Mutating a nanobody against an SCP2 domain-containing protein

The surface this nanobody is modelled to cover belongs to an SCP2 domain-containing protein from Adineta ricciae. It is built mostly from helices, with some loop residues, and it mixes nonpolar side chains with glutamines and charges of both signs. What does such a surface ask of a binder?

Target sequence: MPQEDLKAQVAFAEINKRAQAQPTLVKKVGAVIVFDITKGGNVQQSWTVDGKQGTIYEGKPKEGATAQVTITVDDDDFIQLATGQANAPALFAKGKLKVKGNVMLAQKLSTLFKEQSKL

Starting nanobody: QVQLQESGGGLVQAGGSLRLSCAVSGISVSDLIMYWYRQAPGKQRELVAIIGTDGLTFYADSAKGRFTISRDNTKNTVYLQMDNLKPEDTAVYYCNARRDDTHYWGQGTQVTVSS

Co-folded model of the target and the binder:
Amino acid sequence: MPQEDLKAQVAFAEINKRAQAQPTLVKKVGAVIVFDITKGGNVQQSWTVDGKQGTIYEGKPKEGATAQVTITVDDDDFIQLATGQANAPALFAKGKLKVKGNVMLAQKLSTLFKEQSKL
Amino acid sequence: QVQLQESGGGLVQAGGSLRLSCAVSGISVSDLIMYWYRQAPGKQRELVAIIGTDGLTFYADSAKGRFTISRDNTKNTVYLQMDNLKPEDTAVYYCNARRDDTHYWGQGTQVTVSS
Repeated sequence: MPQEDLKAQVAFAEINKRAQAQPTLVKKVGAVIVFDITKGGNVQQSWTVDGKQGTIYEGKPKEGATAQVTITVDDDDFIQLATGQANAPALFAKGKLKVKGNVMLAQKLSTLFKEQSKL
Repeated sequence: QVQLQESGGGLVQAGGSLRLSCAVSGISVSDLIMYWYRQAPGKQRELVAIIGTDGLTFYADSAKGRFTISRDNTKNTVYLQMDNLKPEDTAVYYCNARRDDTHYWGQGTQVTVSS
């Protein structure tokens, strides 16, 4: 059903390239976070940020990893988060972001995204 | 109201450069997330670059290292500098802006890269 590439795919692909060059970037997150990216309220694709292993990949956590936070967010709202235009608590307060687990861990994502784009 | 107008497209030889402009009226570009998309004949529109309100940028793999998105707040304009152009970059290029839940689109500018 989804016919258009997700903006989140571009963001995650770029972040992943930097993580491969600097694996400690992802490890600073320190937690396993799953993003369920939606369009029109329907999940289109998930990404896992494995802050314990220092990896980022499409899909749910691989066997042996357990999500500590699952974040459900629209593709356009994810871009606000990834570009620093909004933060997770702000989007959560507006009902634009749903969190399962410890929302305080989601705040570490701003460091990941900002360090990714400094270059 | 809010309007976006692309310019700067044209015909260029492979290896050449172009700078696209997206002039914005009706709102300050500093309040917008700005995007460049492109669409080649028979293909889906694809995202090329993103610039956030604080200047953070993301690039598609096809653009990284060759294209640069930038913003000039005094001219209320967003740019896409395209270097080392290839025939596969031939497409109509669109700027797009988002504020809250609203998206605004320009009419597009044609870029044709000859071999």

All structures and outcomes described here are computed predictions, and none comes from an experiment. Residues are numbered sequentially along each chain, without an antibody numbering scheme. Mutations are always in the binder, whose variable loops are CDR1, CDR2 and CDR3. Each mutant is made from the running best and compared with it, beginning with the starting nanobody.

1. The starting nanobody has no reliable placement on the target, so its contacts are unknown. What happens when I33→V shortens a CDR1 side chain by one carbon? Prediction: The mutant is expected to be a weaker binder. It has no dependable placement either, so contacts cannot explain the loss.

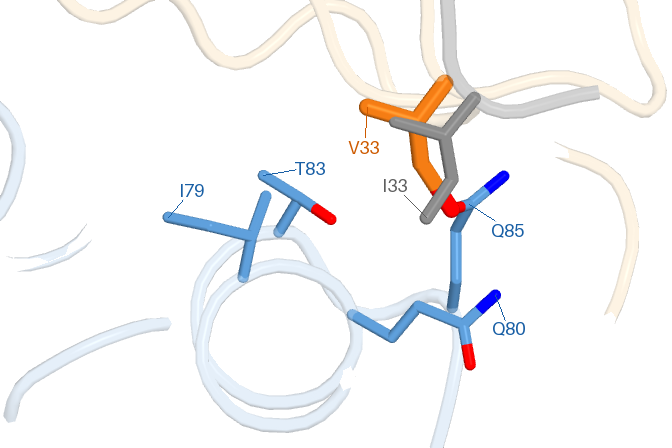
I33→V with target I79, Q80, T83 and Q85, showing the old side chain in gray, the new one in orange and target residues in blue. The close-ups each come from a single predicted structure, whose polar contacts are dashed; some don't hold up in repeat predictions, and the text doesn't count them.

2. What if two tyrosines give up their rings, through Y35→N in CDR1 and Y59→L in CDR2? Prediction: The pair is predicted to be damaging. The docking remains uncertain, and the effects of the two mutations cannot be separated.

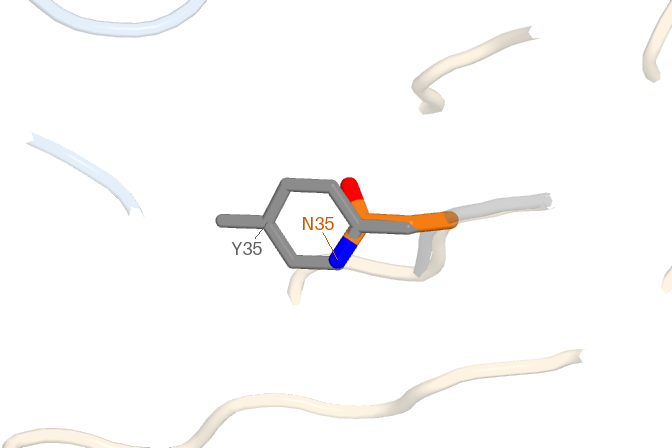
Y35→N, with the old binder laid onto the new pose and no target residue near enough to draw.

3. Glycine has no side chain, so what comes of adding one in CDR2 with G52→L? Prediction: The predicted effect is negative. Leucine may crowd the loop or restrict its backbone, though there is no trustworthy complex in which to check this.

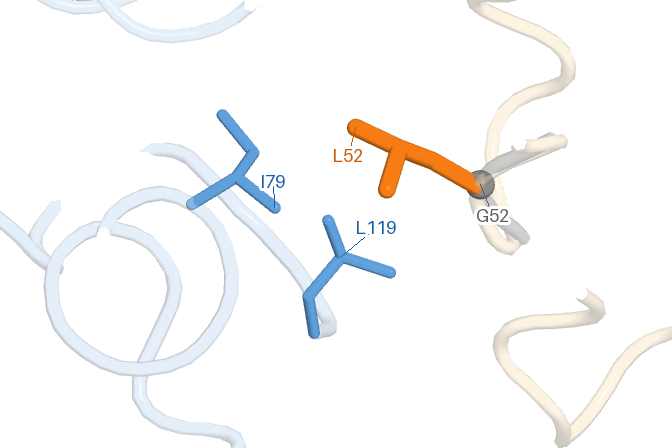
G52→L with target I79 and L119, the old binder overlaid on the new pose.

4. Suppose G52→L comes with F58→K, which trades a CDR2 aromatic ring for a positive charge. How does this compare with the start? Prediction: This mutant is also expected to be a weaker binder. Its position on the target is unresolved, and the comparison does not tell us what the lysine contributes.

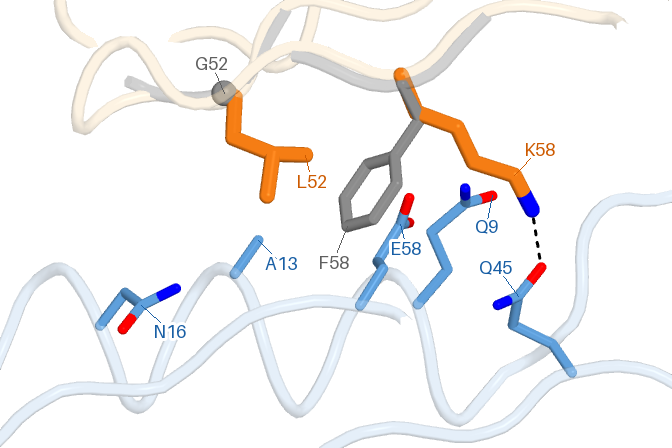
F58→K and G52→L with target Q9, A13, N16, Q45 and E58, the old binder overlaid on the new pose.

5. How does CDR2 respond to G52→I together with T57→P? Prediction: The combination is predicted to be damaging, again without a settled docking. Both new residues limit backbone freedom, which might keep the loop from adopting a useful shape.

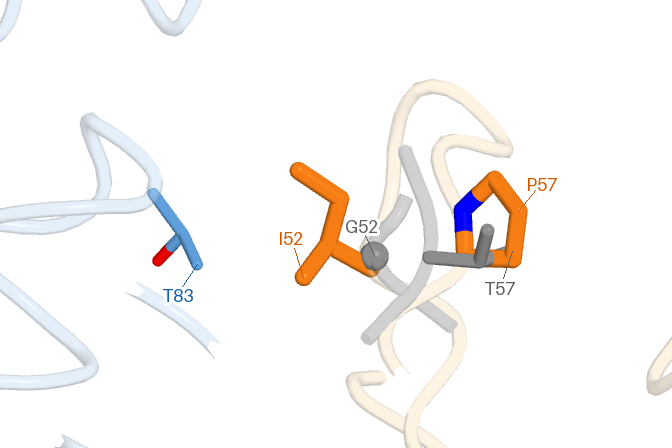
G52→I and T57→P with target T83, the old binder overlaid on the new pose.

6. Back in CDR1, what does I33→M do by exchanging a branched side chain for a longer, flexible one? Prediction: The predicted effect is negative. No contacts can be trusted, but since valine also loses ground, nonpolar character alone seems insufficient here.

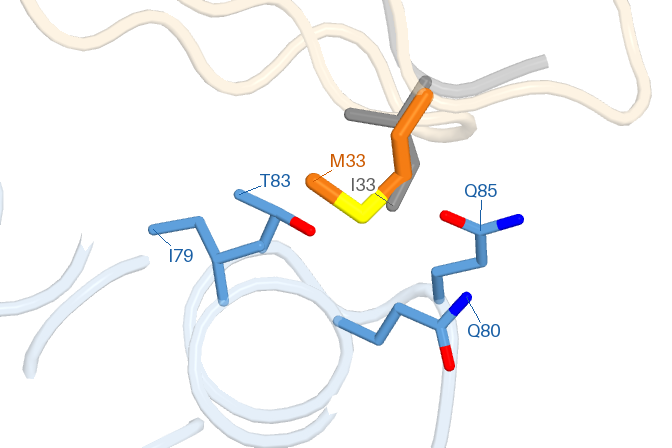
I33→M with target I79, Q80, T83 and Q85.

7. What about placing a negative charge in CDR2 with T57→E? Prediction: A weaker binder is expected. The complex is too uncertain to suggest why, and the starting nanobody remains the running best.

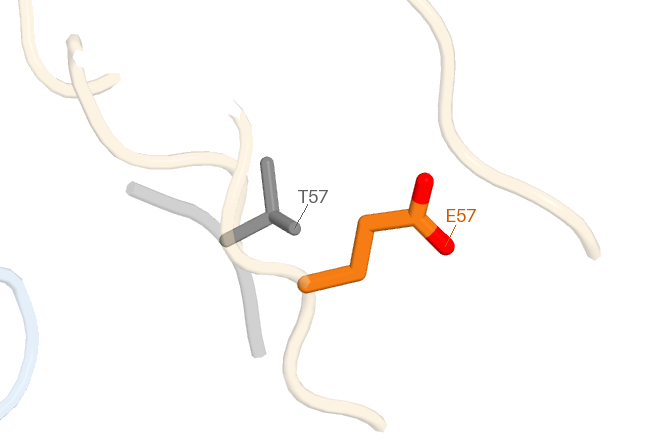
T57→E, with no target residue near enough to draw.

8. Now take two leucines whose partners are unknown. What follows from L32→Y in CDR1 and L56→V in CDR2? Prediction: The pair is predicted to be advantageous and becomes the running best. The nanobody now has a credible placement, with V56 resting against target S117 and Y32 just grazing target Q85. A compact valine may fit well beside the target helix, but either mutation could account for the gain.

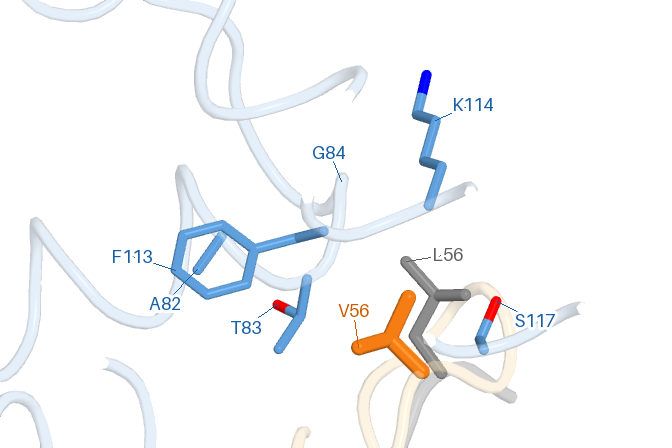
L56→V with target A82, T83, G84, F113, K114 and S117.

9. Binder V56 lies against target S117. What happens when V56→Y puts an aromatic ring there? Prediction: The mutant is expected to be a far weaker binder. The reliable docking disappears, suggesting that this spot has too little room for tyrosine.

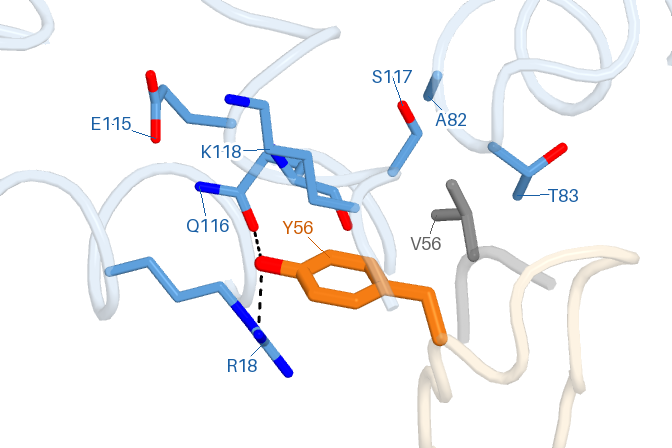
V56→Y with target R18, A82, T83, E115, Q116, S117 and K118.

10. Binder I33 nestles among target I79, Q80 and Q85. With two glutamines nearby, how does the amide introduced by I33→N fare? Prediction: The mutation is predicted to be severely damaging, and the binder no longer settles in a definite place. Isoleucine probably supplies a nonpolar surface for target I79 and the carbon stems of the glutamines, which a small polar residue cannot replace.

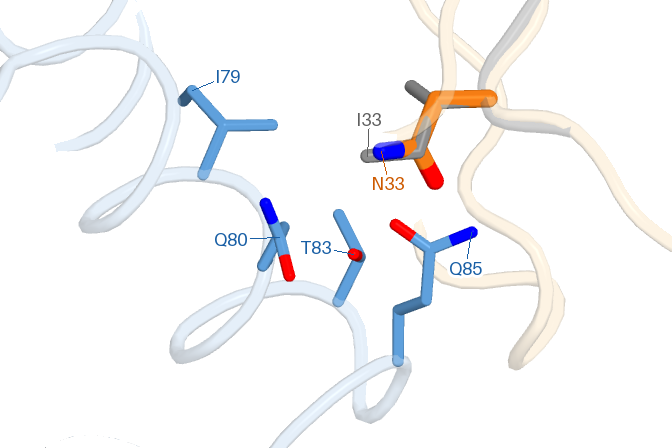
I33→N with target I79, Q80, T83 and Q85, the mutant overlaid on the earlier design's pose.

11. In CDR2, D54 brushes target T83, G84 and K114, while V56 meets target S117. What if both grow, through D54→E and V56→F? Prediction: The predicted effect is strongly negative, and the docking becomes unreliable. The resemblance to V56→Y points toward crowding by the ring, although the longer acid may contribute.

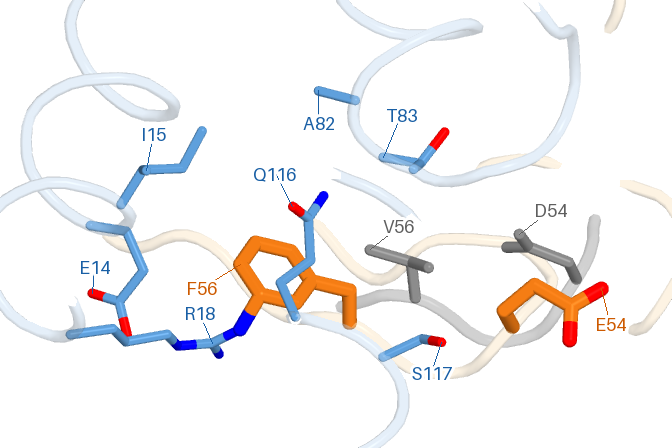
V56→F and D54→E with target E14, I15, R18, A82, T83, Q116 and S117.

12. The backbone of binder Y59 hydrogen-bonds to target E14, and R98 in CDR3 lies against target D76 in a salt bridge. What do Y59→S and R98→Q do together? Prediction: The mutant is expected to be a stronger binder, and both mutations enter the running best. Q98 stays against target D76 and hydrogen-bonds to its backbone, while S59 only skims target V10 and E14. Elsewhere, the backbones of binder T57 and D100 gain hydrogen bonds to target R18 and Q80, respectively. Binder F58 gains target I79 and loses target F113, and binder K64 parts from target E14. Smaller side chains may let the interface reseat in a way that outweighs the lost salt bridge, but neither mutation can be credited alone.

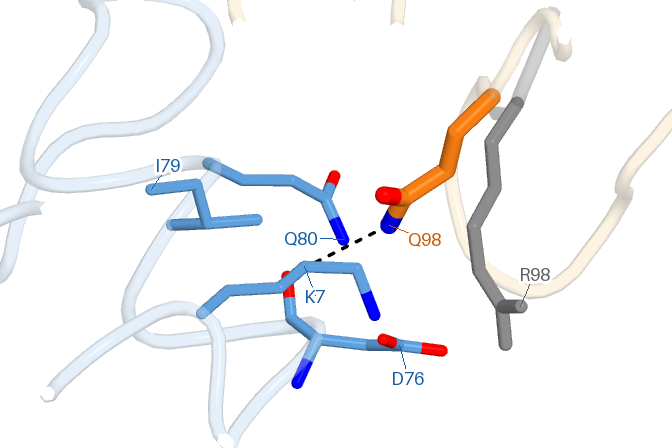
R98→Q with target K7, D76, I79 and Q80.

13. Binder I33 still contacts target I79, Q80 and Q85, and D54 now leans on target T83. What is the effect of I33→L with D54→Y? Prediction: The pair is predicted to be damaging. L33 touches target Q80, T83 and Q85 but misses I79, and Y54 lies along target G84 and Q85. Binder T53 gains a hydrogen bond to target Q85, while the backbones of binder D31 and D100 lose theirs to target Q85 and Q80. Leucine's different branching may spoil the fit, although the tyrosine could also be responsible.

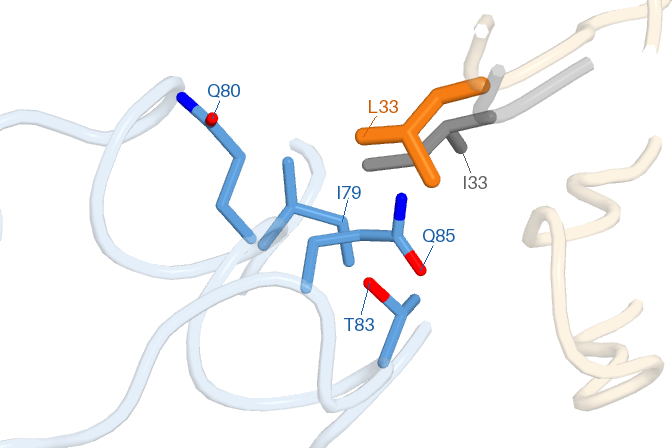
I33→L with target I79, Q80, T83 and Q85.

14. In CDR2, T53 hydrogen-bonds to the backbone of target T83 and touches target Q85. In CDR3, the D100 backbone bonds to target Q80. Where do T53→H and D100→G lead? Prediction: The predicted effect is positive, and this mutant becomes the running best. H53 keeps the contact with target Q85 without the bond to T83, and G100 makes only glancing contact with target D76 and Q80. These contacts do not explain the gain. Removing an acid near target D76 might ease repulsion, but that change is not tested alone.

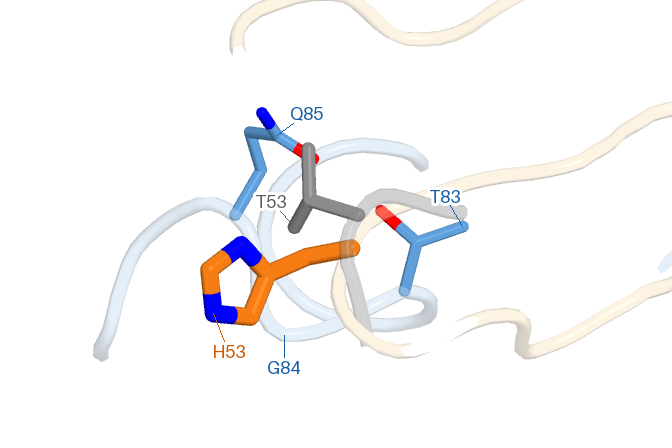
T53→H with target T83, G84 and Q85.

15. Binder Y32 hardly reaches target Q85, whereas I50 in CDR2 sits against target V10 and I79. How do Y32→I and I50→F compare? Prediction: They are predicted to be tolerated, with about the same outcome, and the running best stays as it is. I32 remains marginal, and F50 adds target A11 and T83 to the existing partners. Binder Y35 gains contact with target I79 and binder H103 with target D76, but binder F58 loses target I79. The larger ring may simply redistribute the packing.

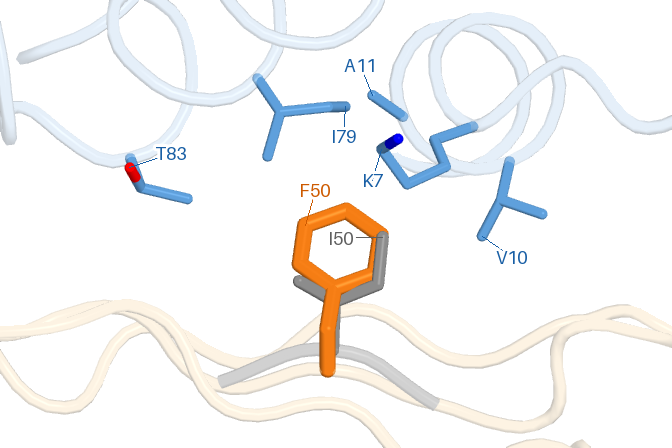
I50→F with target K7, V10, A11, I79 and T83.

16. V29 in CDR1 has no lasting contact with the target. What does one extra carbon, V29→I, do? Prediction: The mutation is predicted to be advantageous and is carried into the running best. I29 makes no persistent contact either, so the interface offers no direct explanation. It might support the shape of CDR1 by filling space within the nanobody.

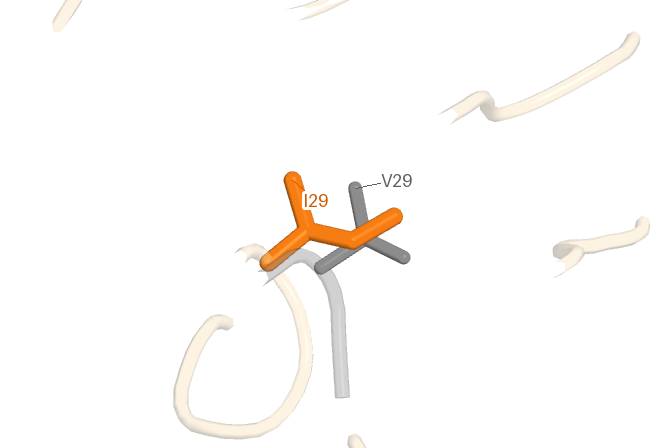
V29→I, with no target residue near enough to draw.

17. Binder Y35 rests against target K7, and I33 against target I79, Q80 and Q85. What happens with I33→H and Y35→E, which puts an acid by the lysine? Prediction: A far weaker binder is expected. E35 does form a salt bridge with target K7, and binder Q98 gains a hydrogen bond to that lysine. H33 contacts target I79 and T83, hydrogen-bonding to the latter, but leaves target Q80 and Q85. Also lost are the bonds from the binder's T57 backbone to target R18 and from Q98 to the backbone of target D76. The new polar pairings apparently cannot repay the disturbed fit, though the share of each mutation is unknown.

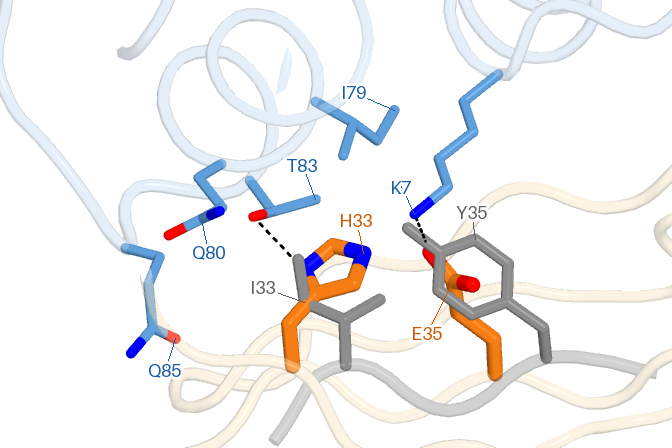
I33→H and Y35→E with target K7, I79, Q80, T83 and Q85.

18. D101 in CDR3 forms a salt bridge with target K96 but also lies near the like charge of target D77. What is the balance when D101→S removes the charge? Prediction: The predicted effect is about neutral, and the running best keeps its aspartate. S101 only brushes target D76. Losing an attraction and a repulsion together may roughly cancel.

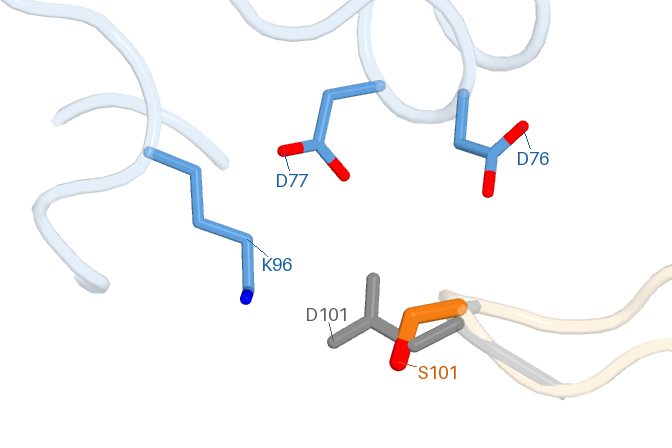
D101→S with target D76, D77 and K96.

The best design overall is mutant 16, which carries V29→I, L32→Y, T53→H, L56→V, Y59→S, R98→Q and D100→G. It has a confidently modelled interface and is expected to be a far stronger binder than the start.

Final sequence: QVQLQESGGGLVQAGGSLRLSCAVSGISISDYIMYWYRQAPGKQRELVAIIGHDGVTFSADSAKGRFTISRDNTKNTVYLQMDNLKPEDTAVYYCNAQRGDTHYWGQGTQVTVSS

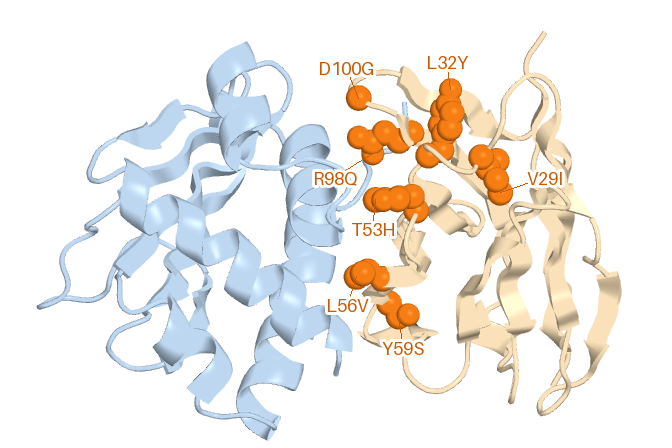
The whole final complex, with the target in pale blue, the binder in pale orange and side chains that differ from the start as orange spheres.

So what does this target want from a binder? The predictions favor well-fitted nonpolar side chains around target I79, supplied by binder I33, I50 and F58. Isoleucine is preferred at 33, where every mutant carrying a replacement fares worse. The F58 ring also spans target A11, E14, I15, A82, T83 and Q116, while position 50 accepts phenylalanine, at least alongside Y32→I. Beside target S117, a compact valine is favored at binder position 56. Binder Y35 and framework L47 cover target K7, and framework D61 pairs with target K17.

Around this center, the predictions favor hydrogen bonds, many from the binder's backbone. In the final model these join binder D31 and H53 to target Q85, T57 to target R18, S59 to target E14 and G100 to target Q80, although S59 and G100 make only light contact when first introduced. Target D76 is met by the polar side chains of binder Q98 and H103. Away from direct contact, isoleucine is favored over valine at binder position 29.

The predictions argue against aromatic rings at binder position 56, polar residues at 33 and, with less structural evidence, bulky replacements for G52. They also favor preserving the overall fit above adding a salt bridge or extra contacts at its expense.